# Reading a binder surface on an LY6/PLAUR-like protein from abalone

The surface in question is a compact patch with a tryptophan near its middle. Around that ring lie a proline-rich loop, a short strand carrying both an acidic and a basic side chain, and a second loop that offers its backbone. The target is ly6/PLAUR domain-containing protein 6-like from Haliotis, and the binder is a small protein of three helices.

Target sequence: MYACLNEEWMAAVLMCVLVYSTQVFSKDLVVQADAQMTEDMITCWTCPNMTSNGECNGWAPDIKCPAAQTVCRTVHRFESATGSSVLVNKECVAPSQCSRSHVGCRATDSQSLKECVSCCRTSYCNKEVAVDNKTAMQLSLSVLNIATPPSSLAPSCLLLLMILHYCVT

Starting binder: GEEEGLTEEERRHRRRSRARVFRRKTREFAEANGGLSEEEAIAQLAEELKRTSPQLYEIFLAYIEAYLQEKAAEQ

In silico complex, binder last:
Amino acid sequence: MYACLNEEWMAAVLMCVLVYSTQVFSKDLVVQADAQMTEDMITCWTCPNMTSNGECNGWAPDIKCPAAQTVCRTVHRFESATGSSVLVNKECVAPSQCSRSHVGCRATDSQSLKECVSCCRTSYCNKEVAVDNKTAMQLSLSVLNIATPPSSLAPSCLLLLMILHYCVT
Amino acid sequence: GEEEGLTEEERRHRRRSRARVFRRKTREFAEANGGLSEEEAIAQLAEELKRTSPQLYEIFLAYIEAYLQEKAAEQ
């Protein structure tokens, strides 16, 4: 038995549309606010040259960056054959020292070592290290100006859309 | 050098952050070694780091200093 096109179902459909629209708008506002906060001031995890990300993160203080240093830079050097870390460094840097042109992985002078750089502009963003160009880009989205993907539908909205589909068919 | 040009608020934040790491590392070491007192944990962790990782030993000493500076500023 279909209860289609009555006031109760139309109100439910409208509420689902309104909830979805507010969730999409809220996610956009959060992304914009997050970007503005990174331009004002950020806090980075910092460590000197250490031998692994586990060691770095275990000893890393969070440092409120000086005003000219608005980017968290992470450098990860590792053995190409095994992926074993040799050096991890994390610090506050100026944007000119960690930009789109710096993000990525490169062979070092030693043919056995590869070095990956990632740059990010939100507080506490630099806990992970890059291991290839894909991860370097994923960790650096705020510097690459790549928008975050839109949020998925809420489960309740998906259920209501399925009910609507049932009513129409 | 590194602290040149920092405001007092920025310097205090750095000291507090380093002090937090010091307290956490000391507590973890005490718990892993039979529930040592704080003084025992500091001394034994320092000796272990001096033997196993001279770099981390120097970092630990700097973090002790940051902790003591933070405590003195609270007086």

Everything below, the structures as well as the outcomes, was computed by a structure prediction model, and no experiment has checked it.

In the starting model, the binder's helix 1 ran along the target's strand D62, I63 and K64. Its R20 formed a salt bridge with D62, its E9 paired with K64, and its V21 and K25 lay against W59. Helices 2 and 3 closed over the same tryptophan with L49, L56, F60 and Y63, while Q55 and I59 reached the loop at P48 and N49. Each step below made one or more substitutions in the best design so far, called the reference.

## The greasy cover over W59

The first step was L45→K, on helix 2. L45 had no lasting contact with the target, though it sat on the side of the binder near W59. As long as L45→K was included, the binder was predicted to underperform the reference by a wide margin. The model gave no trustworthy placement for K45, so the contacts cannot explain the result. One possibility is that a charged side chain suits this greasy neighborhood poorly.

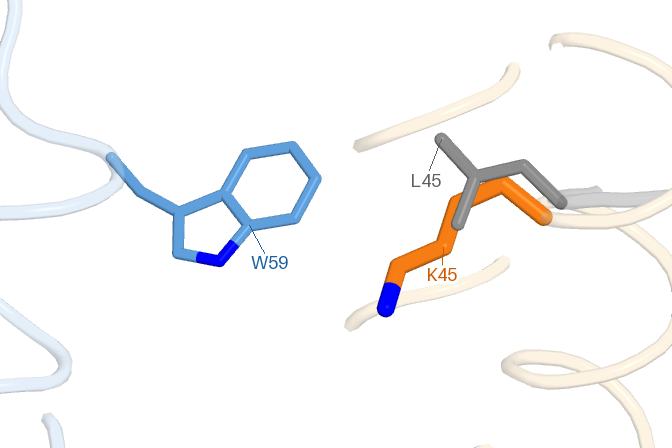
L45→K near the target's W59, laid onto the earlier pose, with the old side chain in gray, the new one in orange and the target in blue. Each close-up shows one of several predicted models, with close polar atoms joined by dashes; the text counts only contacts that most of the models share.

Next came L56→H, on helix 3. L56 rested against the target's E55 and W59. Set against the reference, L56→H was predicted to fall far behind. The position of H56 could not be modelled reliably. Histidine is more polar than leucine, which probably makes it a weaker partner for the tryptophan's broad ring.

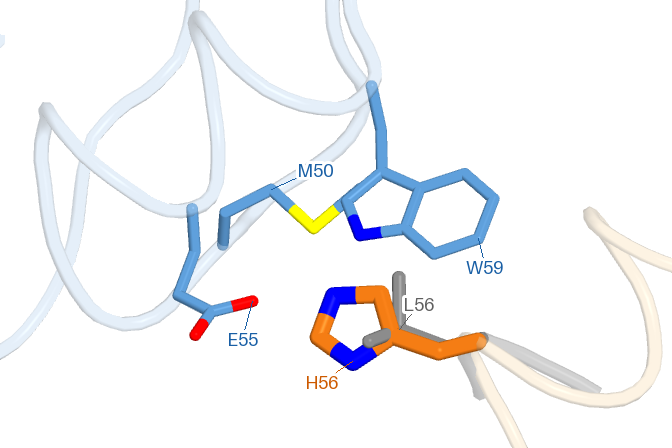
L56→H beside the target's M50, E55 and W59.

Further along helix 3, the step was Y63→V. The side chain of Y63 hydrogen-bonded to the backbone of W59 and also packed against W59 and P61. With Y63→V adopted, the binder was predicted to bind the target more loosely. V63 kept only a marginal touch on W59, and although I59 moved onto that ring, R18 lost its contact with P61. Valine is smaller and cannot hydrogen-bond through its side chain, which likely accounts for the loss.

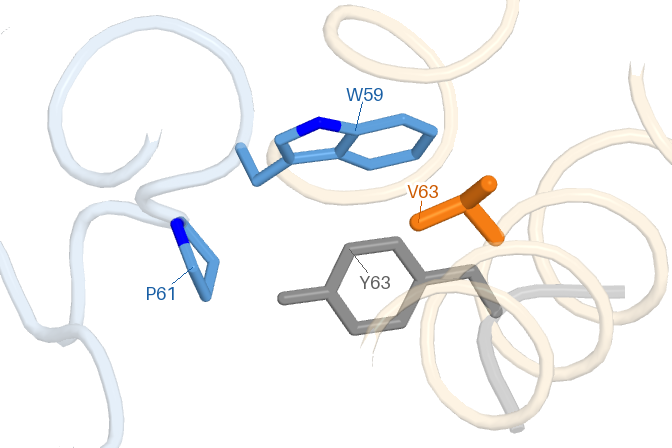
Y63→V facing the target's W59 and P61.

## Helix 1 beside P61 and D62

The next step, R18→K, swapped one positive side chain for another on helix 1. R18 packed against the target's P61. In the R18→K variant, the interaction with the target was predicted to be strengthened, so K18 entered the reference. K18 packed on the same proline, and the contacts do not show where the gain came from.

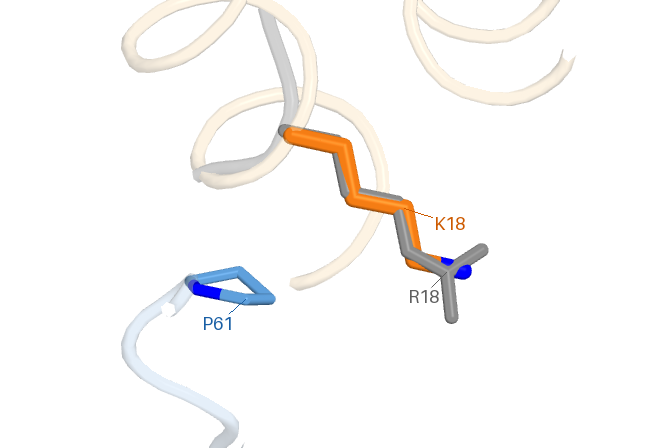
R18→K next to the target's P61.

Three substitutions on helix 1 then arrived together: R20→H + V21→I + K25→L. R20 held the salt bridge with D62, V21 packed on W59, and K25 lay against G58 and W59. For this triple mutant, target binding was predicted to be greatly diminished. None of the three new side chains had a dependable position, and the step cannot say which one did the harm. Weakening the positive charge opposite D62 is one plausible contributor.

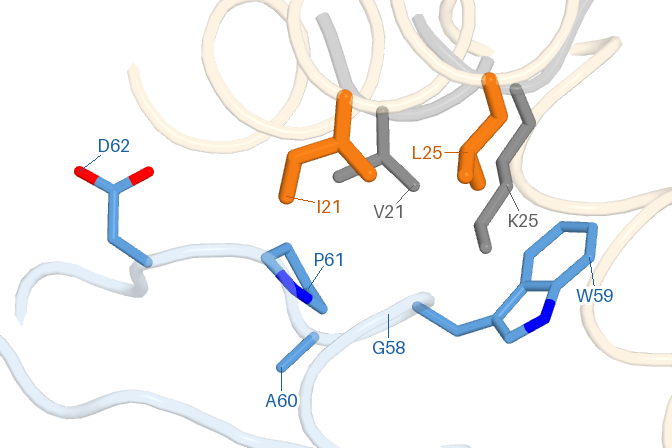
V21→I and K25→L, laid onto the earlier pose, around the target's G58, W59, A60, P61 and D62.

## Two edges, N49 and P61

On helix 3, Q55→E replaced a neutral side chain with an acidic one of similar size. Q55 hydrogen-bonded to the backbone of the target's N49. As long as Q55→E was included, the binder was expected to underperform the reference. E55 of the binder only grazed N49, and the hydrogen bond was gone. The added negative charge probably fits this spot less well than the neutral amide did.

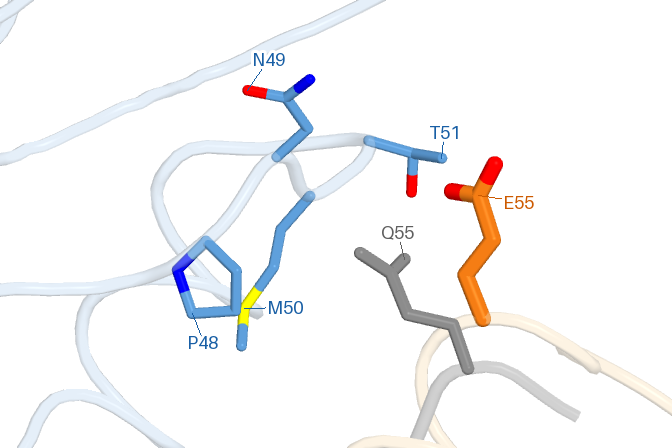
Q55→E by the target's loop residues P48, N49, M50 and T51.

The following step returned to helix 1 with K18→Y, where K18 packed on P61. Measured against the reference, K18→Y was predicted to outperform it, and Y18 was carried forward. Y18 still packed on P61 and V21 joined it there, while S17 and Y63 gave up their contacts with that proline. An aromatic ring stacks readily on proline, which may explain the improvement.

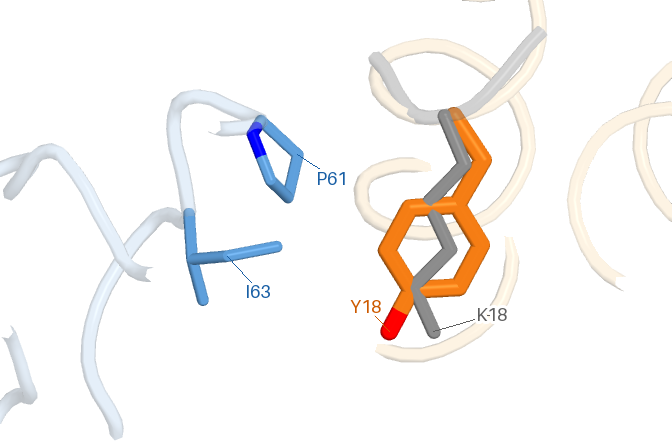
K18→Y over the target's P61 and I63.

## The strand at I63 and K64

H13→E changed a helix 1 residue that packed on the target's I63 and K64. Once H13→E was adopted on its own, the binder was predicted to bind the target much more loosely. E13 made no lasting contact, despite having a charge opposite to that of K64. Changes reached helix 3 as well, where Q55 and Y63 lost their hydrogen bonds to the backbones of N49 and W59. The lost packing of H13 is a likely part of the cause.

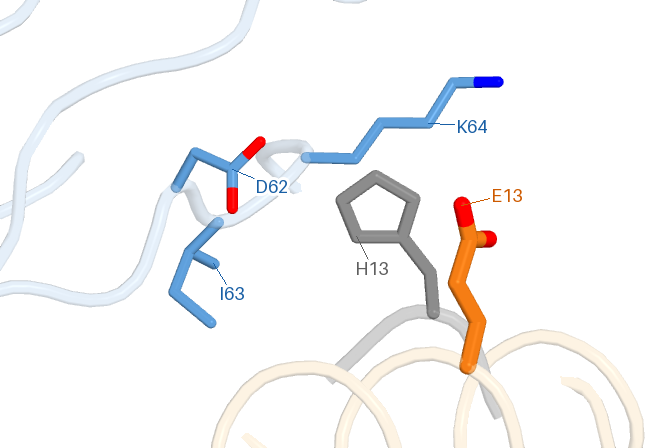
H13→E along the target's D62, I63 and K64.

R16→E, also on helix 1, reversed the charge of a residue with no steady target contact. In the R16→E variant, the interaction with the target was predicted to be severely weakened. E16 touched nothing on the target either, yet H13 left I63 and S17 lost its hydrogen bond to the side chain of D62. The contacts don't fully explain so large a drop, though a new negative charge on a helix that faces D62 may be unhelpful.

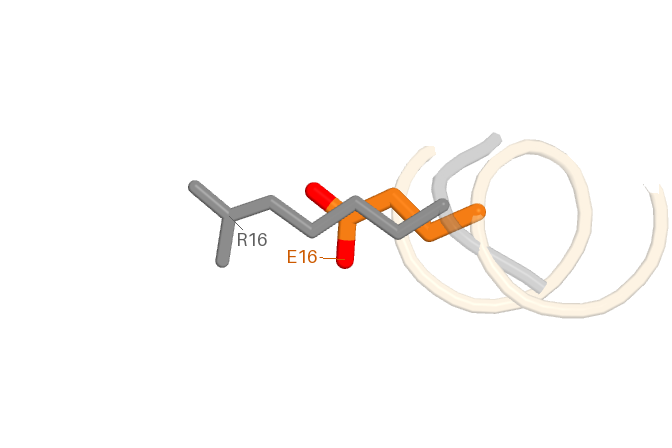
R16→E on helix 1, with the old binder laid onto the new pose and no target residue close enough to draw.

## Back to the tryptophan and its neighbors

L45→K was then tried again, this time in the reference carrying Y18. L45 still had no lasting target contact. For the L45→K mutant, target binding was again predicted to be strongly diminished. K45 had no reliable position here either. The same exchange failed in both backgrounds, which fits a need for a greasy side chain at this place, even without a direct contact to prove it.

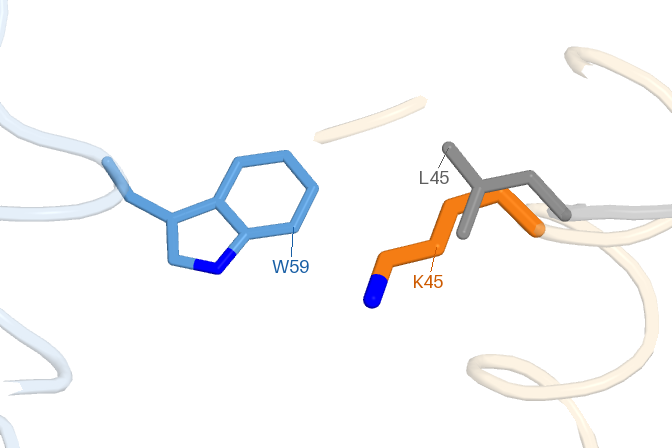
L45→K near the target's W59 in the Y18 background, laid onto the earlier pose.

R20→Q tested the salt bridge with D62 by itself. As long as R20→Q was included, the binder was predicted to underperform the reference by a wide margin. Q20 held no steady contact with the target, and L56 picking up M50 did not make up for that. Glutamine is polar but uncharged, so the lost ionic pairing is the likely reason.

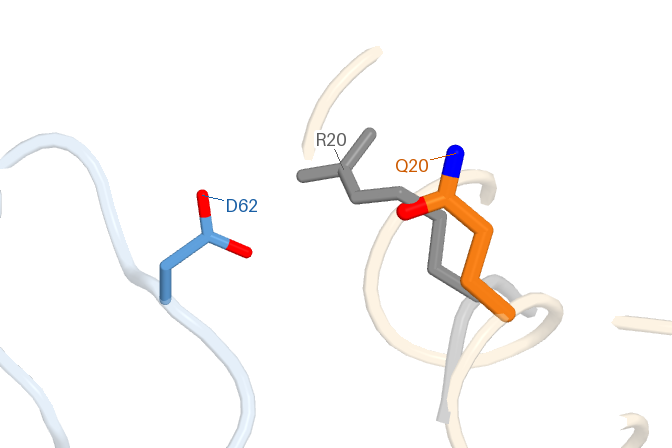
R20→Q opposite the target's D62.

Y63→V also came back in the Y18 background, where Y63 packed on W59 and hydrogen-bonded to its backbone. Compared with the reference, Y63→V was again predicted to do worse. V63 had no steady contact at all, and Q55 lost its hydrogen bond to N49. As before, valine seems too small to do the work of tyrosine.

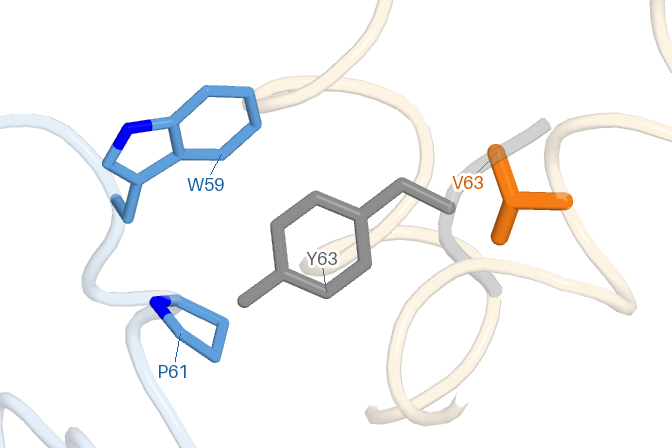
Y63→V in the Y18 background, with the target's W59 and P61.

Y63→L put a larger greasy side chain in the same place. With Y63→L adopted, the binder was predicted to bind the target more loosely. L63 did pack on W59, Y18 reached I63 and L56 reached M50, but the hydrogen bond to the W59 backbone was lost. Packing by leucine was apparently not a full substitute for what the tyrosine offered.

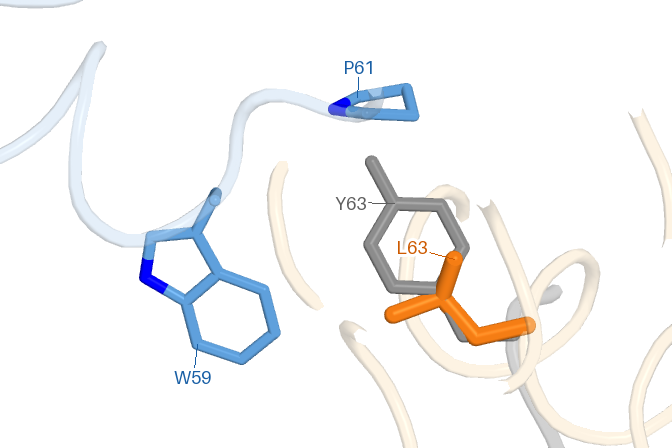
Y63→L against the target's W59 and P61.

## Along the length of helix 1

Three substitutions were combined in E10→Y + H13→Q + Y18→R. E10 had only fleeting contacts near M41, P66 and A67, H13 packed on I63 and K64, and Y18 packed on P61. In this triple variant, the interaction with the target was predicted to be much weaker. Y10 gained I63 and P66, Q13 kept only K64, and R18 stayed on P61. The contacts look respectable, so they don't account for the drop, and no single change can be blamed.

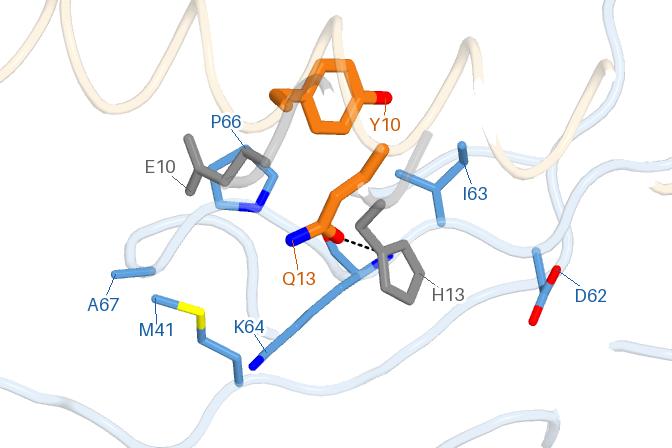
E10→Y and H13→Q among the target's M41, D62, I63, K64, P66 and A67.

R24→E reversed the charge of a residue whose side chain hydrogen-bonded to the backbone of G58. For the R24→E mutant, target binding was predicted to be greatly diminished. E24 had no lasting contact. New ones appeared elsewhere, including L6 on P66 and a salt bridge between E9 and K64, but they did not compensate. Losing the hydrogen bond is the simplest explanation.

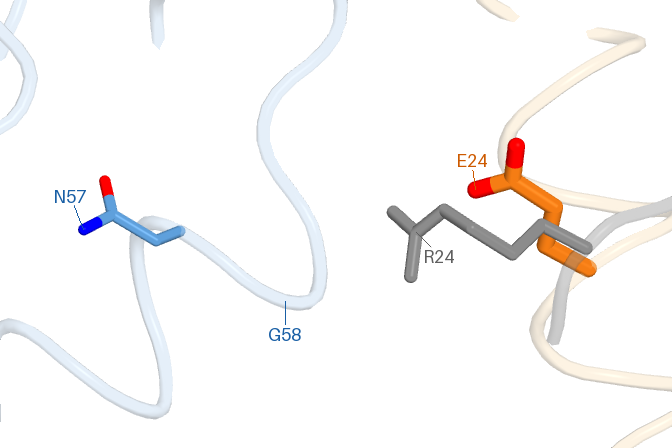
R24→E near the target's N57 and G58.

## The P48–M50 loop and the center

Q55→F exchanged the side chain that hydrogen-bonded to the N49 backbone for an aromatic one. As long as Q55→F was included, the binder was predicted to track the reference closely, and the reference stayed as it was. F55 packed on P48 and M50 instead. Greasy contact with the loop probably offset the missing hydrogen bond.

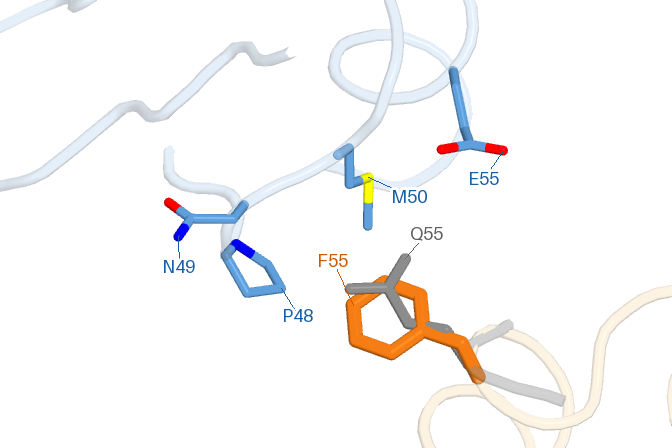
Q55→F over the target's P48, N49, M50 and E55.

V21→D placed a negative charge at a helix 1 position that packed on both W59 and P61. Beside the reference, V21→D was predicted to fare far worse. D21 could not be placed with any confidence. An acidic side chain is a poor match for a greasy ring and a proline, and D62 lies close by in the target.

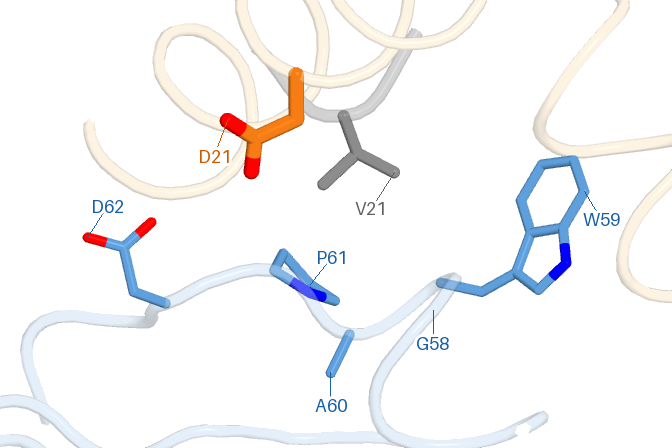
V21→D, laid onto the earlier pose, amid the target's G58, W59, A60, P61 and D62.

## Helix 1 and helix 3 together

H13→E + Y63→F + I64→M changed both helices at once. H13 packed on I63 and K64, Y63 packed on W59 and hydrogen-bonded to its backbone, and I64 had no steady target contact. With all three adopted, the binder was predicted to bind the target more tightly, and they joined the reference. E13 only brushed K64, F63 packed on P61, and M64 stayed clear of the target. F63 kept an aromatic ring at the interface, which may have helped, but the three effects cannot be separated.

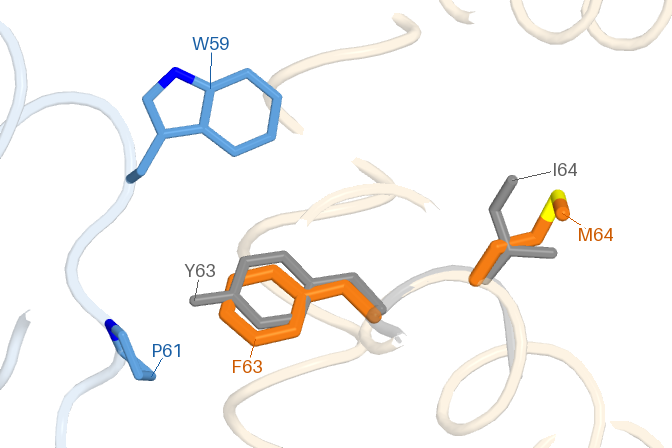
Y63→F and I64→M, with the target's W59 and P61.

That step gave the best design of the series, predicted to be far better than the start. It carries H13→E, R18→Y, Y63→F and I64→M.

Final binder: GEEEGLTEEERRERRRSYARVFRRKTREFAEANGGLSEEEAIAQLAEELKRTSPQLYEIFLAFMEAYLQEKAAEQ

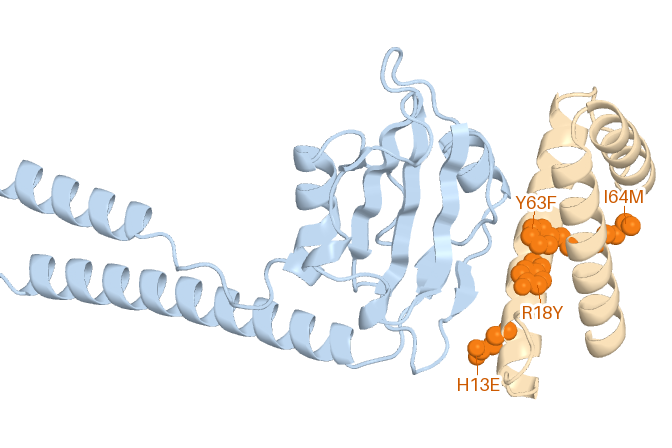
The whole final complex, with the target in pale blue, the binder in pale orange and the side chains that differ from the start as orange spheres.

## What this target wants from a binder

The predictions favor a greasy cover over the target's W59. In the final model V21, L49, L56 and F60 provide it, along with the carbon chain of K25. A polar residue at 56, an acid at 21 or a lysine at 45 was predicted to cost a great deal.

Around that center, charge matters. Position 20 wants an arginine to pair with D62, since glutamine alone was much worse. Position 24 favors arginine over glutamate, with its hydrogen bond to the backbone of G58. Position 16 also tolerated a negative charge badly, for reasons the contacts leave open.

At P61, tyrosine at 18 was predicted to beat lysine, which in turn beat arginine. Position 63 favors an aromatic side chain. Valine and leucine both fell short of tyrosine, while phenylalanine appeared only in a successful combination, so its own share is unknown. Position 55 accepts either glutamine or phenylalanine, but not glutamate.

Position 13 calls for the most caution. Glutamate there was predicted to be very harmful alone, yet it was part of the best design alongside F63 and M64. That suggests its effect depends on its partners, and it should not be copied by itself.